# Shaping a nanobody against a Thermococcus protein

The target is the Nitrosopumilus output domain-containing protein from Thermococcus.

Target sequence: MSSAEDIVVRAVTYAVEKANPTLKNLLEFHLKTTTGKGYELAYEDPKMFKEAVSKLFGEYSGRLLEMLIISYFKEKVGLKENIEDLEDLVEYVKKIYGE

Starting nanobody: EVQLLESGGGLVQPGGSLRLSCAASGFSLDFHTMSWVRQAPGKGPEWVSGIKPGDGSTYYADSVKGRFTISRDNSKNTLYLQMNSLRAEDTAVYYCARSIKKNNMYRIDYRGQGTLVTVSS

Co-folded model of the target and the binder:
């Protein structure tokens, strides 16, 4: 796992676990059964990840989770710049931490 | 604001031990590769040790392997370097560094002011 992928996955799983620890296992199972991927999907294909989250929890809850992921990421890496959505977060991480 | 503050340096006899600390603020240590870099008088910087985010895999320069141990305490957001069996050639200013990997290259984006370690009789 690259540093960039690791950072994204850790930000996502941290946010999910803080929202509800039971949710972490449920979402992982849903991702694996519907896409064949675990949380690495958030890095590899953030649009597909967001679609899977929305199918499980609804669009509103999916957007709230997305905002939480972004918020925790910014806090954990000390970032002041605005990030609008998960796709932008992944692109930022690739630029700064990726290969 | 990202800050790194090293401490714990001092004068020690050969064979002695020191533990360096690096207090971090403005970010969480476990989200970055953290490293210790040292610079001896009149020489260029030398990478000493690193610890990766997540599982905390550790890496060491051959010159310090078996003698130095890098660790972190995420609850205190503090990085450590335990230095044992110190030698005169370990004399240097030791810097705590935050690193990113970009284009398959290791790069330091933040570094502290350093703490001096002098190994001398």
């Amino acid at each position: 796992m690259s540093s960039a992928e690791d950072i994204v996955v850790r930000a996502v799983t941290y946010a999910v676990e803080k929202a509800n620890p039971t949710l972490k296992n449920l979402l992982e199972f849903h991702l694996k059964t519907t896409t064949g991927k675990g949380y690495e999907l958030a890095y590899e294909d953030p649009k597909m990840f967001k679609e899977a989250v929305s199918k499980l929890f609804g669009e509103y809850s999916g957007r709230l989770l997305e905002m939480l992921i972004i918020s925790y990421f910014k806090e954990k890496v000390g970032l002041k710049e605005n990030i609008e959505d998960l796709e932008d977060l992944v692109e930022y991480v690739k630029k700064i931490y990726g290969e | 604001e990202v800050q790194l503050l090293e401490s714990g340096g001092g004068l020690v006899q050969p064979g002695g031990s020191l533990r360096l600390s690096c207090a971090a603020s403005g970010f969480s240590l476990d989200f970055h590769t953290m490293s210790w870099v040292r610079q001896a008088p009149g020489k260029g910087p030398e990478w000493v040790s690193g610890i990766k985010p997540g599982d905390g895999s550790t890496y060491y320069a051959d010159s310090v392997k078996g003698r130095f141990t890098i660790s972190r305490d995420n609850s205190k957001n503090t990085l450590y370097l335990q230095m044992n069996s110190l030698r005169a050639e370990d004399t240097a200013v030791y810097y705590c560094a935050r690193s990113i990997k970009k284009n398959n290259m290791y790069r330091i984006d933040y570094r502290g002011q350093g703490t001096l370690v002098t190994v001398s009789s």

Every structure here is a computational prediction, and every effect is judged from the modelled interface rather than measured.

## The three CDR loops

Numbering straight along each chain, what do we expect from the nanobody substitutions F27Y+P53S, in CDR1 and CDR2? The starting design, our first reference, has no reliable placement on the target, so neither old residue has known contacts. Predicted binding is essentially unchanged, and the reference stays. With hydroxyl groups at both sites, the placement is still uncertain.

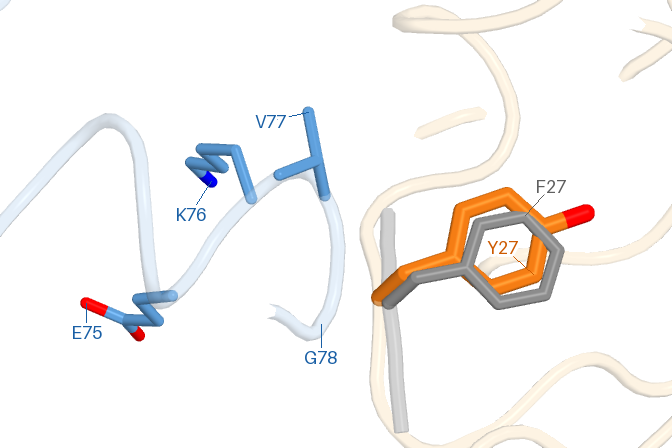
F27Y near target E75, K76, V77 and G78, with the old side chain gray, the new one orange and target residues blue. Only one of the repeated predictions is pictured each time, with dashes for its possible hydrogen bonds; only those that persist from model to model count as bonds in the text.

What about F31D+G54Y, which takes a ring out of CDR1 and adds one to CDR2, again at sites without known partners? This candidate is expected to hurt. It has no dependable pose either, so contacts cannot tell us why.

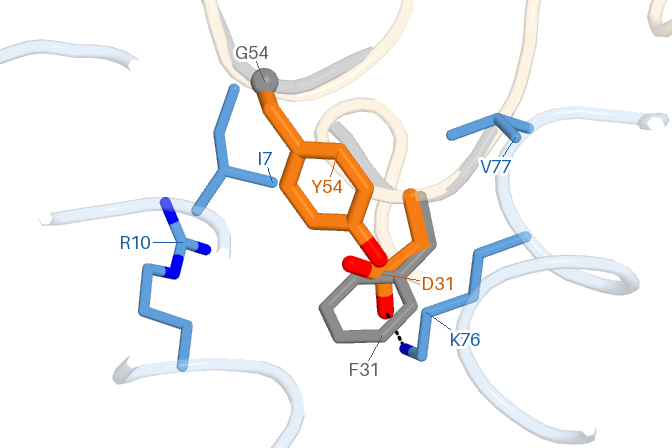
F31D+G54Y near target I7, R10, K76 and V77, with the old binder laid onto the new pose.

Suppose we turn to the equally unplaced CDR3: how does R98W+I100L+N103D fare? Predicted binding stays about level, and the candidate is not kept. W98 now rests against target V77 and L100 against target I96, while D103 finds no lasting partner. Visible contacts need not amount to an advantage.

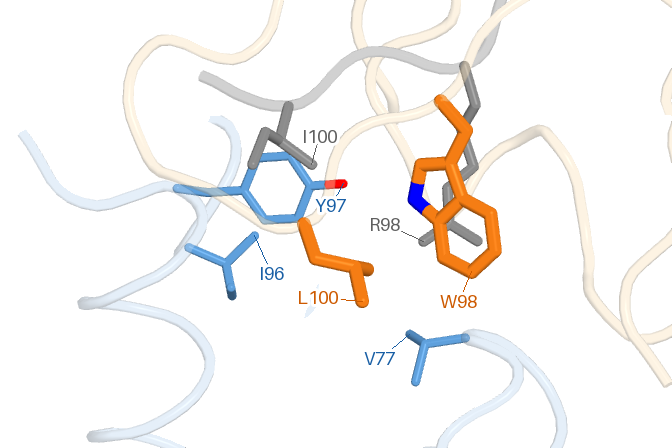
R98W+I100L with target V77, I96 and Y97.

Back in CDR1, where no partners can yet be assigned, what comes of trading polar side chains for greasy ones in S28M+D30L? The result is a predicted loss. The pose remains unresolved, leaving no structural explanation.

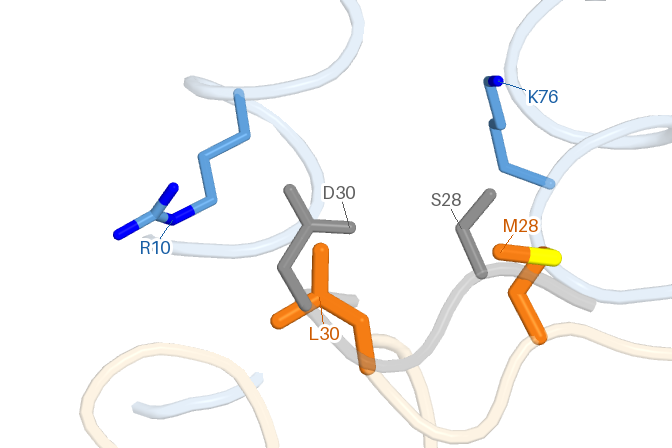
S28M+D30L near target R10 and K76.

And if F31W alone enlarges the ring of the unplaced F31? Predicted binding is improved, and this candidate becomes the reference. W31 nestles among target I7, R10, A11, F73 and K76, with a backbone hydrogen bond to target Y97. The broad indole probably anchors the loop by spanning helices that lie far apart in the target's sequence.

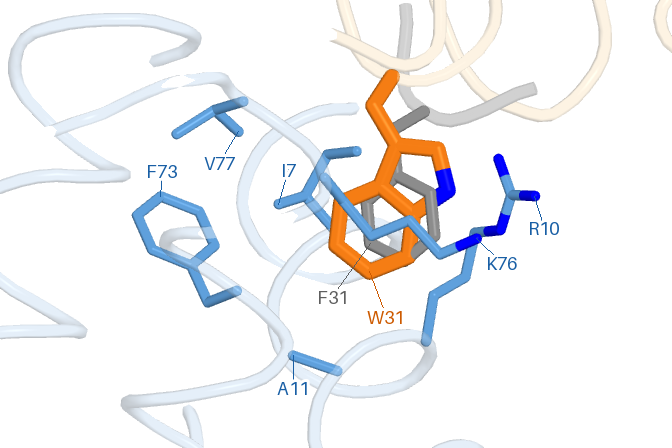
F31W among target I7, R10, A11, F73, K76 and V77.

## Around the target's first helix

In this reference, binder D30 makes a salt bridge and a backbone hydrogen bond with target R10. What does D30M do? It brings a large predicted loss, and the nanobody can no longer be placed reliably. Methionine cannot pair with arginine's positive charge, which suggests that the acid helps hold CDR1 in position.

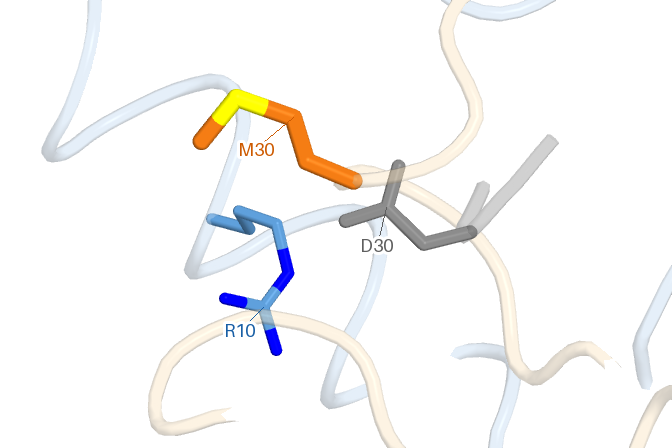
D30M beside target R10.

How does D30P+P53S+D55T compare? Besides that salt bridge, it alters binder P53, which lies against target I7 and Y97, and D55, which grazes target D6. Predicted binding is sharply reduced, with no trustworthy pose. Losing the acid may be explanation enough, although the effects of adding one proline and removing another cannot be separated from it.

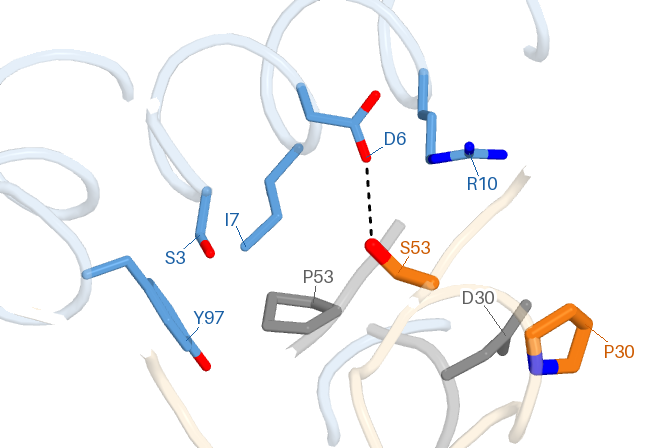
D30P+P53S with target S3, D6, I7, R10 and Y97.

Binder G54 only brushes target D6 and R10, and binder K102 hardly reaches target K95. What follows from G54L+K102R? The pair is expected to help, and both substitutions are carried forward. L54 lies across target D6, I7 and R10, while R102 leans on target K95 and hydrogen-bonds to its backbone. Leucine plausibly fills space that glycine left empty, but either substitution could be responsible.

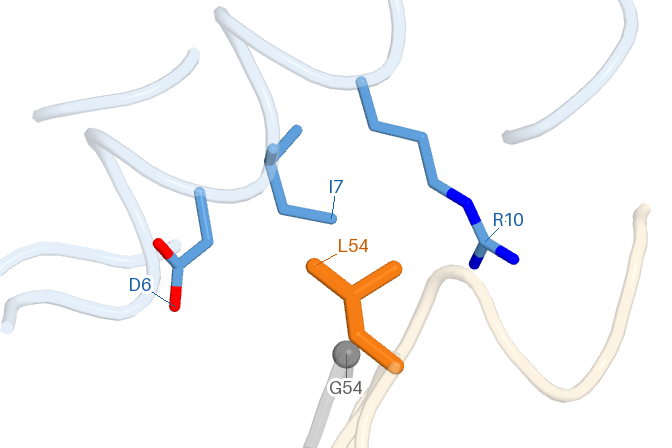
G54L with target D6, I7 and R10.

What would you predict for D30E+H32F? Binder D30 pairs with target R10, while H32 sits against target V77 and Y97 and hydrogen-bonds to the tyrosine. We get a predicted gain and a new reference. E30 preserves the salt bridge, and F32 keeps both neighbours without the hydrogen bond. A nonpolar ring may suit that hydrophobic patch better, though glutamate's longer reach could also contribute.

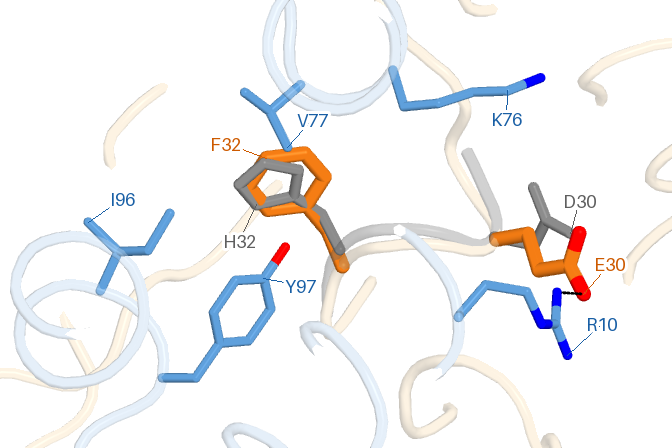
D30E+H32F with target R10, K76, V77, I96 and Y97.

## The target's C-terminal end and its K76–V77 patch

Binder K101 meets target I96 through a hydrogen bond between their backbones. Does K101H matter? It is predicted to be harmless but no real advance, so the reference keeps lysine. H101 retains the bond, as we might expect of a main-chain interaction. Nearby, binder R102 regains its hydrogen bond to the backbone of target K95, a contact that seems to come and go between models.

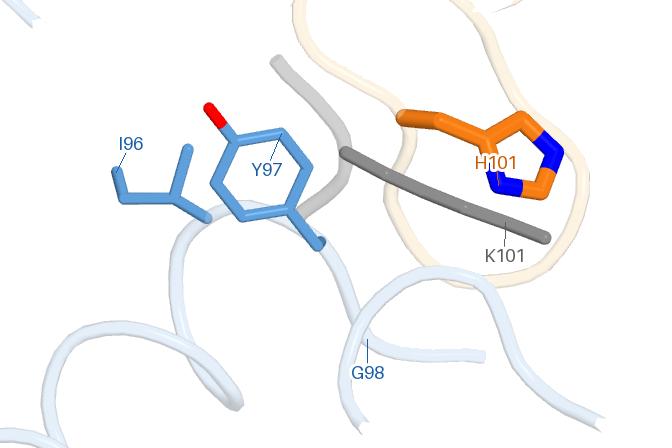
K101H beside target I96, Y97 and G98.

Now take S28A+L29I+S99L. Binder S28 touches target K76 and shares a main-chain hydrogen bond with it, whereas L29 and S99 have no consistent target partner. Which way does it go? Predicted binding is improved, and all three join the reference. A28 does what serine did, and I29 and L99 still make no steady contact. The contacts do not explain the result; better internal support for the loops is one possibility.

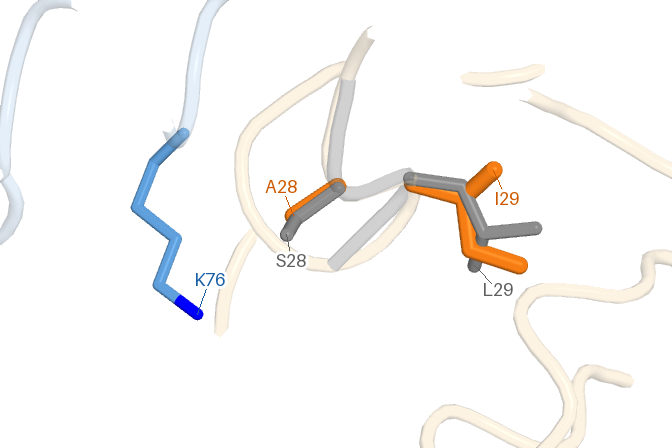
S28A+L29I near target K76.

What happens with F27H+I100M+K101M? Binder F27 rests on target V77, I100 skims target I96, and K101 now touches target G98 as well as bonding to the backbone of target I96. The combination is predicted to be very harmful. Yet H27 and M101 keep those contacts, and M100 meets target I96 more fully. The more polar histidine may be a poor partner for valine, but the contacts single out no culprit.

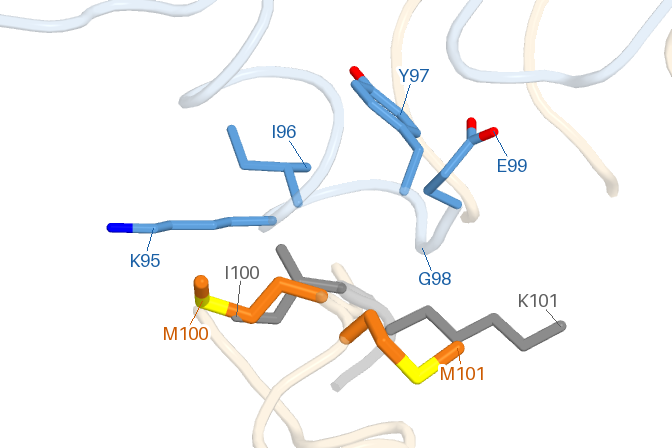
I100M+K101M with target K95, I96, Y97, G98 and E99.

Where does W31V+K101D leave us? It replaces the indole lodged between target I7, R10, A11, F73 and K76, along with the lysine beside target I96 and G98. Predicted binding falls steeply, and the model no longer settles on a pose. Valine is probably too small to span the helices, and an aspartate near the target's acidic C-terminus may add to the trouble.

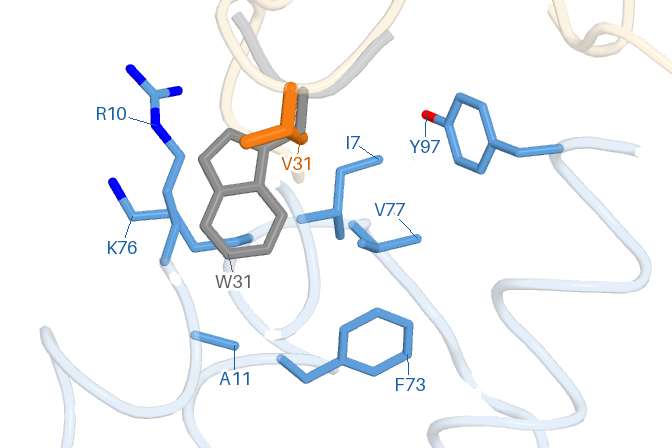
W31V among target I7, R10, A11, F73, K76, V77 and Y97.

D55S+K101T+M105R changes that same lysine, plus binder D55 and M105, neither of which has a steady target contact in this reference. What is the effect? The set is predicted to be helpful and becomes the reference. T101 keeps the backbone bond to target I96 and touches target Y97 as well as G98, while S55 and R105 remain without partners. Threonine's added contact may matter, as may removing an acid once close to target D6, but neither is tested alone.

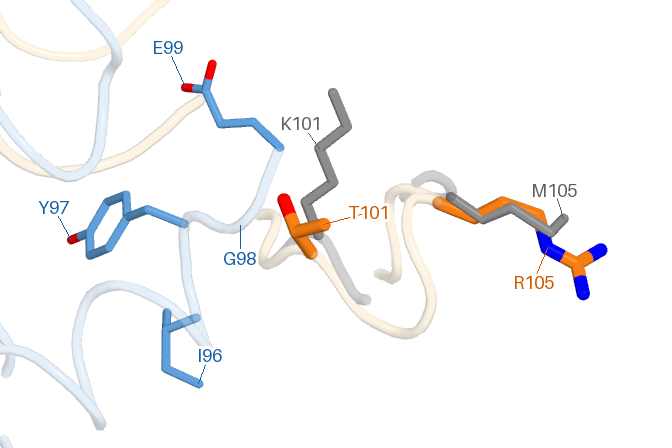
K101T+M105R with target I96, Y97, G98 and E99.

Can we rearrange the aromatic residues of CDR1 with F27K+A28Y+W31F? At present binder F27 covers target V77, A28 holds target K76, and W31 bridges the helices. The predicted loss is large, and no credible placement survives. Lysine may suit the valine poorly, tyrosine may crowd a site that held small residues, and phenylalanine offers less surface than tryptophan. Any of these could contribute.

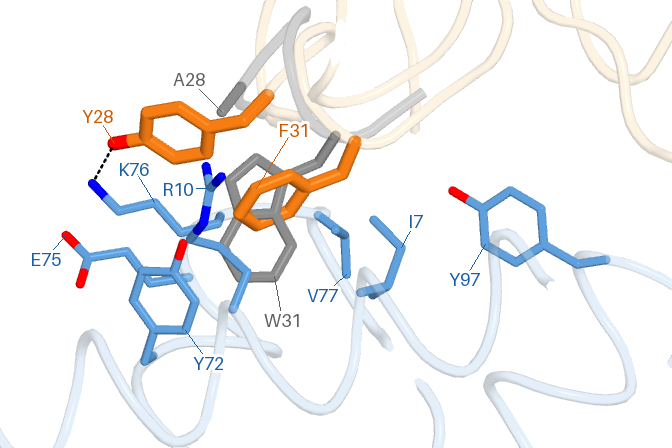
A28Y+W31F with target I7, R10, Y72, E75, K76, V77 and Y97.

How about T101N+N104E, given that binder T101 contacts target I96, Y97 and G98, while N104 has no regular partner? This pair is expected to hurt. N101 retains the backbone bond and the contact with target Y97 but loses target G98, and E104 gains no partner. The cause could be a looser fit, or added negative charge near the target's acidic end.

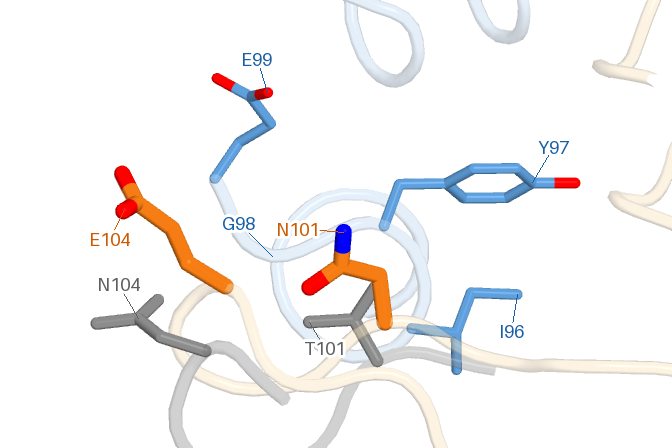
T101N+N104E with target I96, Y97, G98 and E99.

## Across the helical face

What should A28S+W31F+T101K do? It restores the starting residues in place of the alanine on target K76, the tryptophan between the helices and the threonine along target I96 to G98. Predicted binding is reduced, though the nanobody keeps a defined pose. S28 holds the same contacts, F31 picks up target V77 but loses target A11 and F73, and K101 loses target G98. Given the earlier result for F31W alone, the smaller ring is a likely contributor.

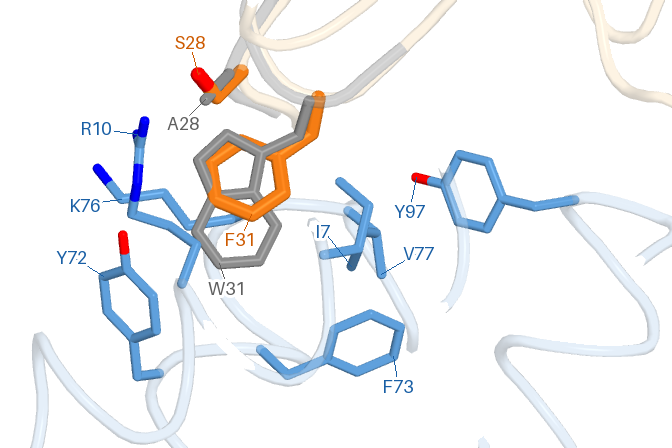
A28S+W31F with target I7, R10, Y72, F73, K76, V77 and Y97.

Binder L54 lies over target D6, I7 and R10. Does trimming one carbon with L54V make a difference? Predicted binding is greatly reduced. V54 reaches the same residues, but elsewhere binder P53 comes against target S3 and binder R98 loses a hydrogen bond to the backbone of target V77. Perhaps the shorter, beta-branched side chain keeps its partners only by shifting the whole nanobody.

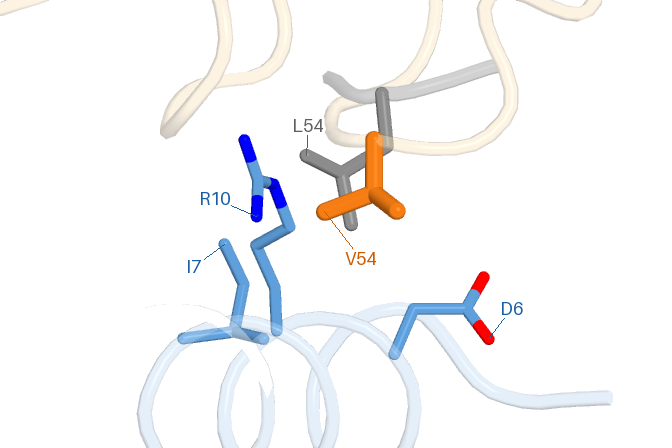
L54V beside target D6, I7 and R10.

## The whole interface

The best design is the reference established by D55S+K101T+M105R, and its predicted binding is far better than that of the start, with a confidently modelled interface. Altogether it carries S28A+L29I+D30E+F31W+H32F+G54L+D55S+S99L+K101T+K102R+M105R.

Final nanobody: EVQLLESGGGLVQPGGSLRLSCAASGFAIEWFTMSWVRQAPGKGPEWVSGIKPLSGSTYYADSVKGRFTISRDNSKNTLYLQMNSLRAEDTAVYYCARLITRNNRYRIDYRGQGTLVTVSS

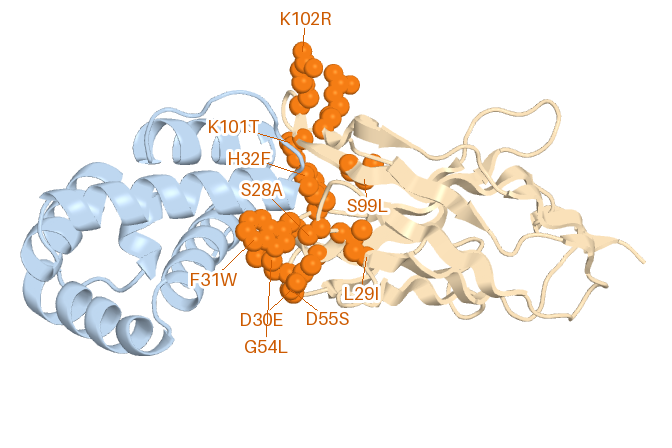
The final complex, with the target pale blue, the binder pale orange and side chains that differ from the start as orange spheres.

So what does this target want from a binder? The predictions most clearly favor tryptophan at binder position 31, reaching across the helices to target A11 and F73, and an acid at 30 to pair with target R10. At binder position 54 they favor leucine against the first helix, where the similar valine is a poor substitute.

Around that core, the evidence comes mostly from combined substitutions and is less direct. It favors phenylalanines at binder positions 27 and 32 for the patch formed by target V77 and Y97, and a small residue at 28 whose backbone pairs with target K76. In CDR3, the favored arrangement has R98 bonding to the backbone of target V77, I100 against target I96, and threonine at 101 following the target's C-terminal end.

The predictions argue against removing the charge at binder position 30 or shrinking 31 or 54. More tentatively, they discourage histidine or lysine at 27, bulk at 28, and acids at 101 or 104.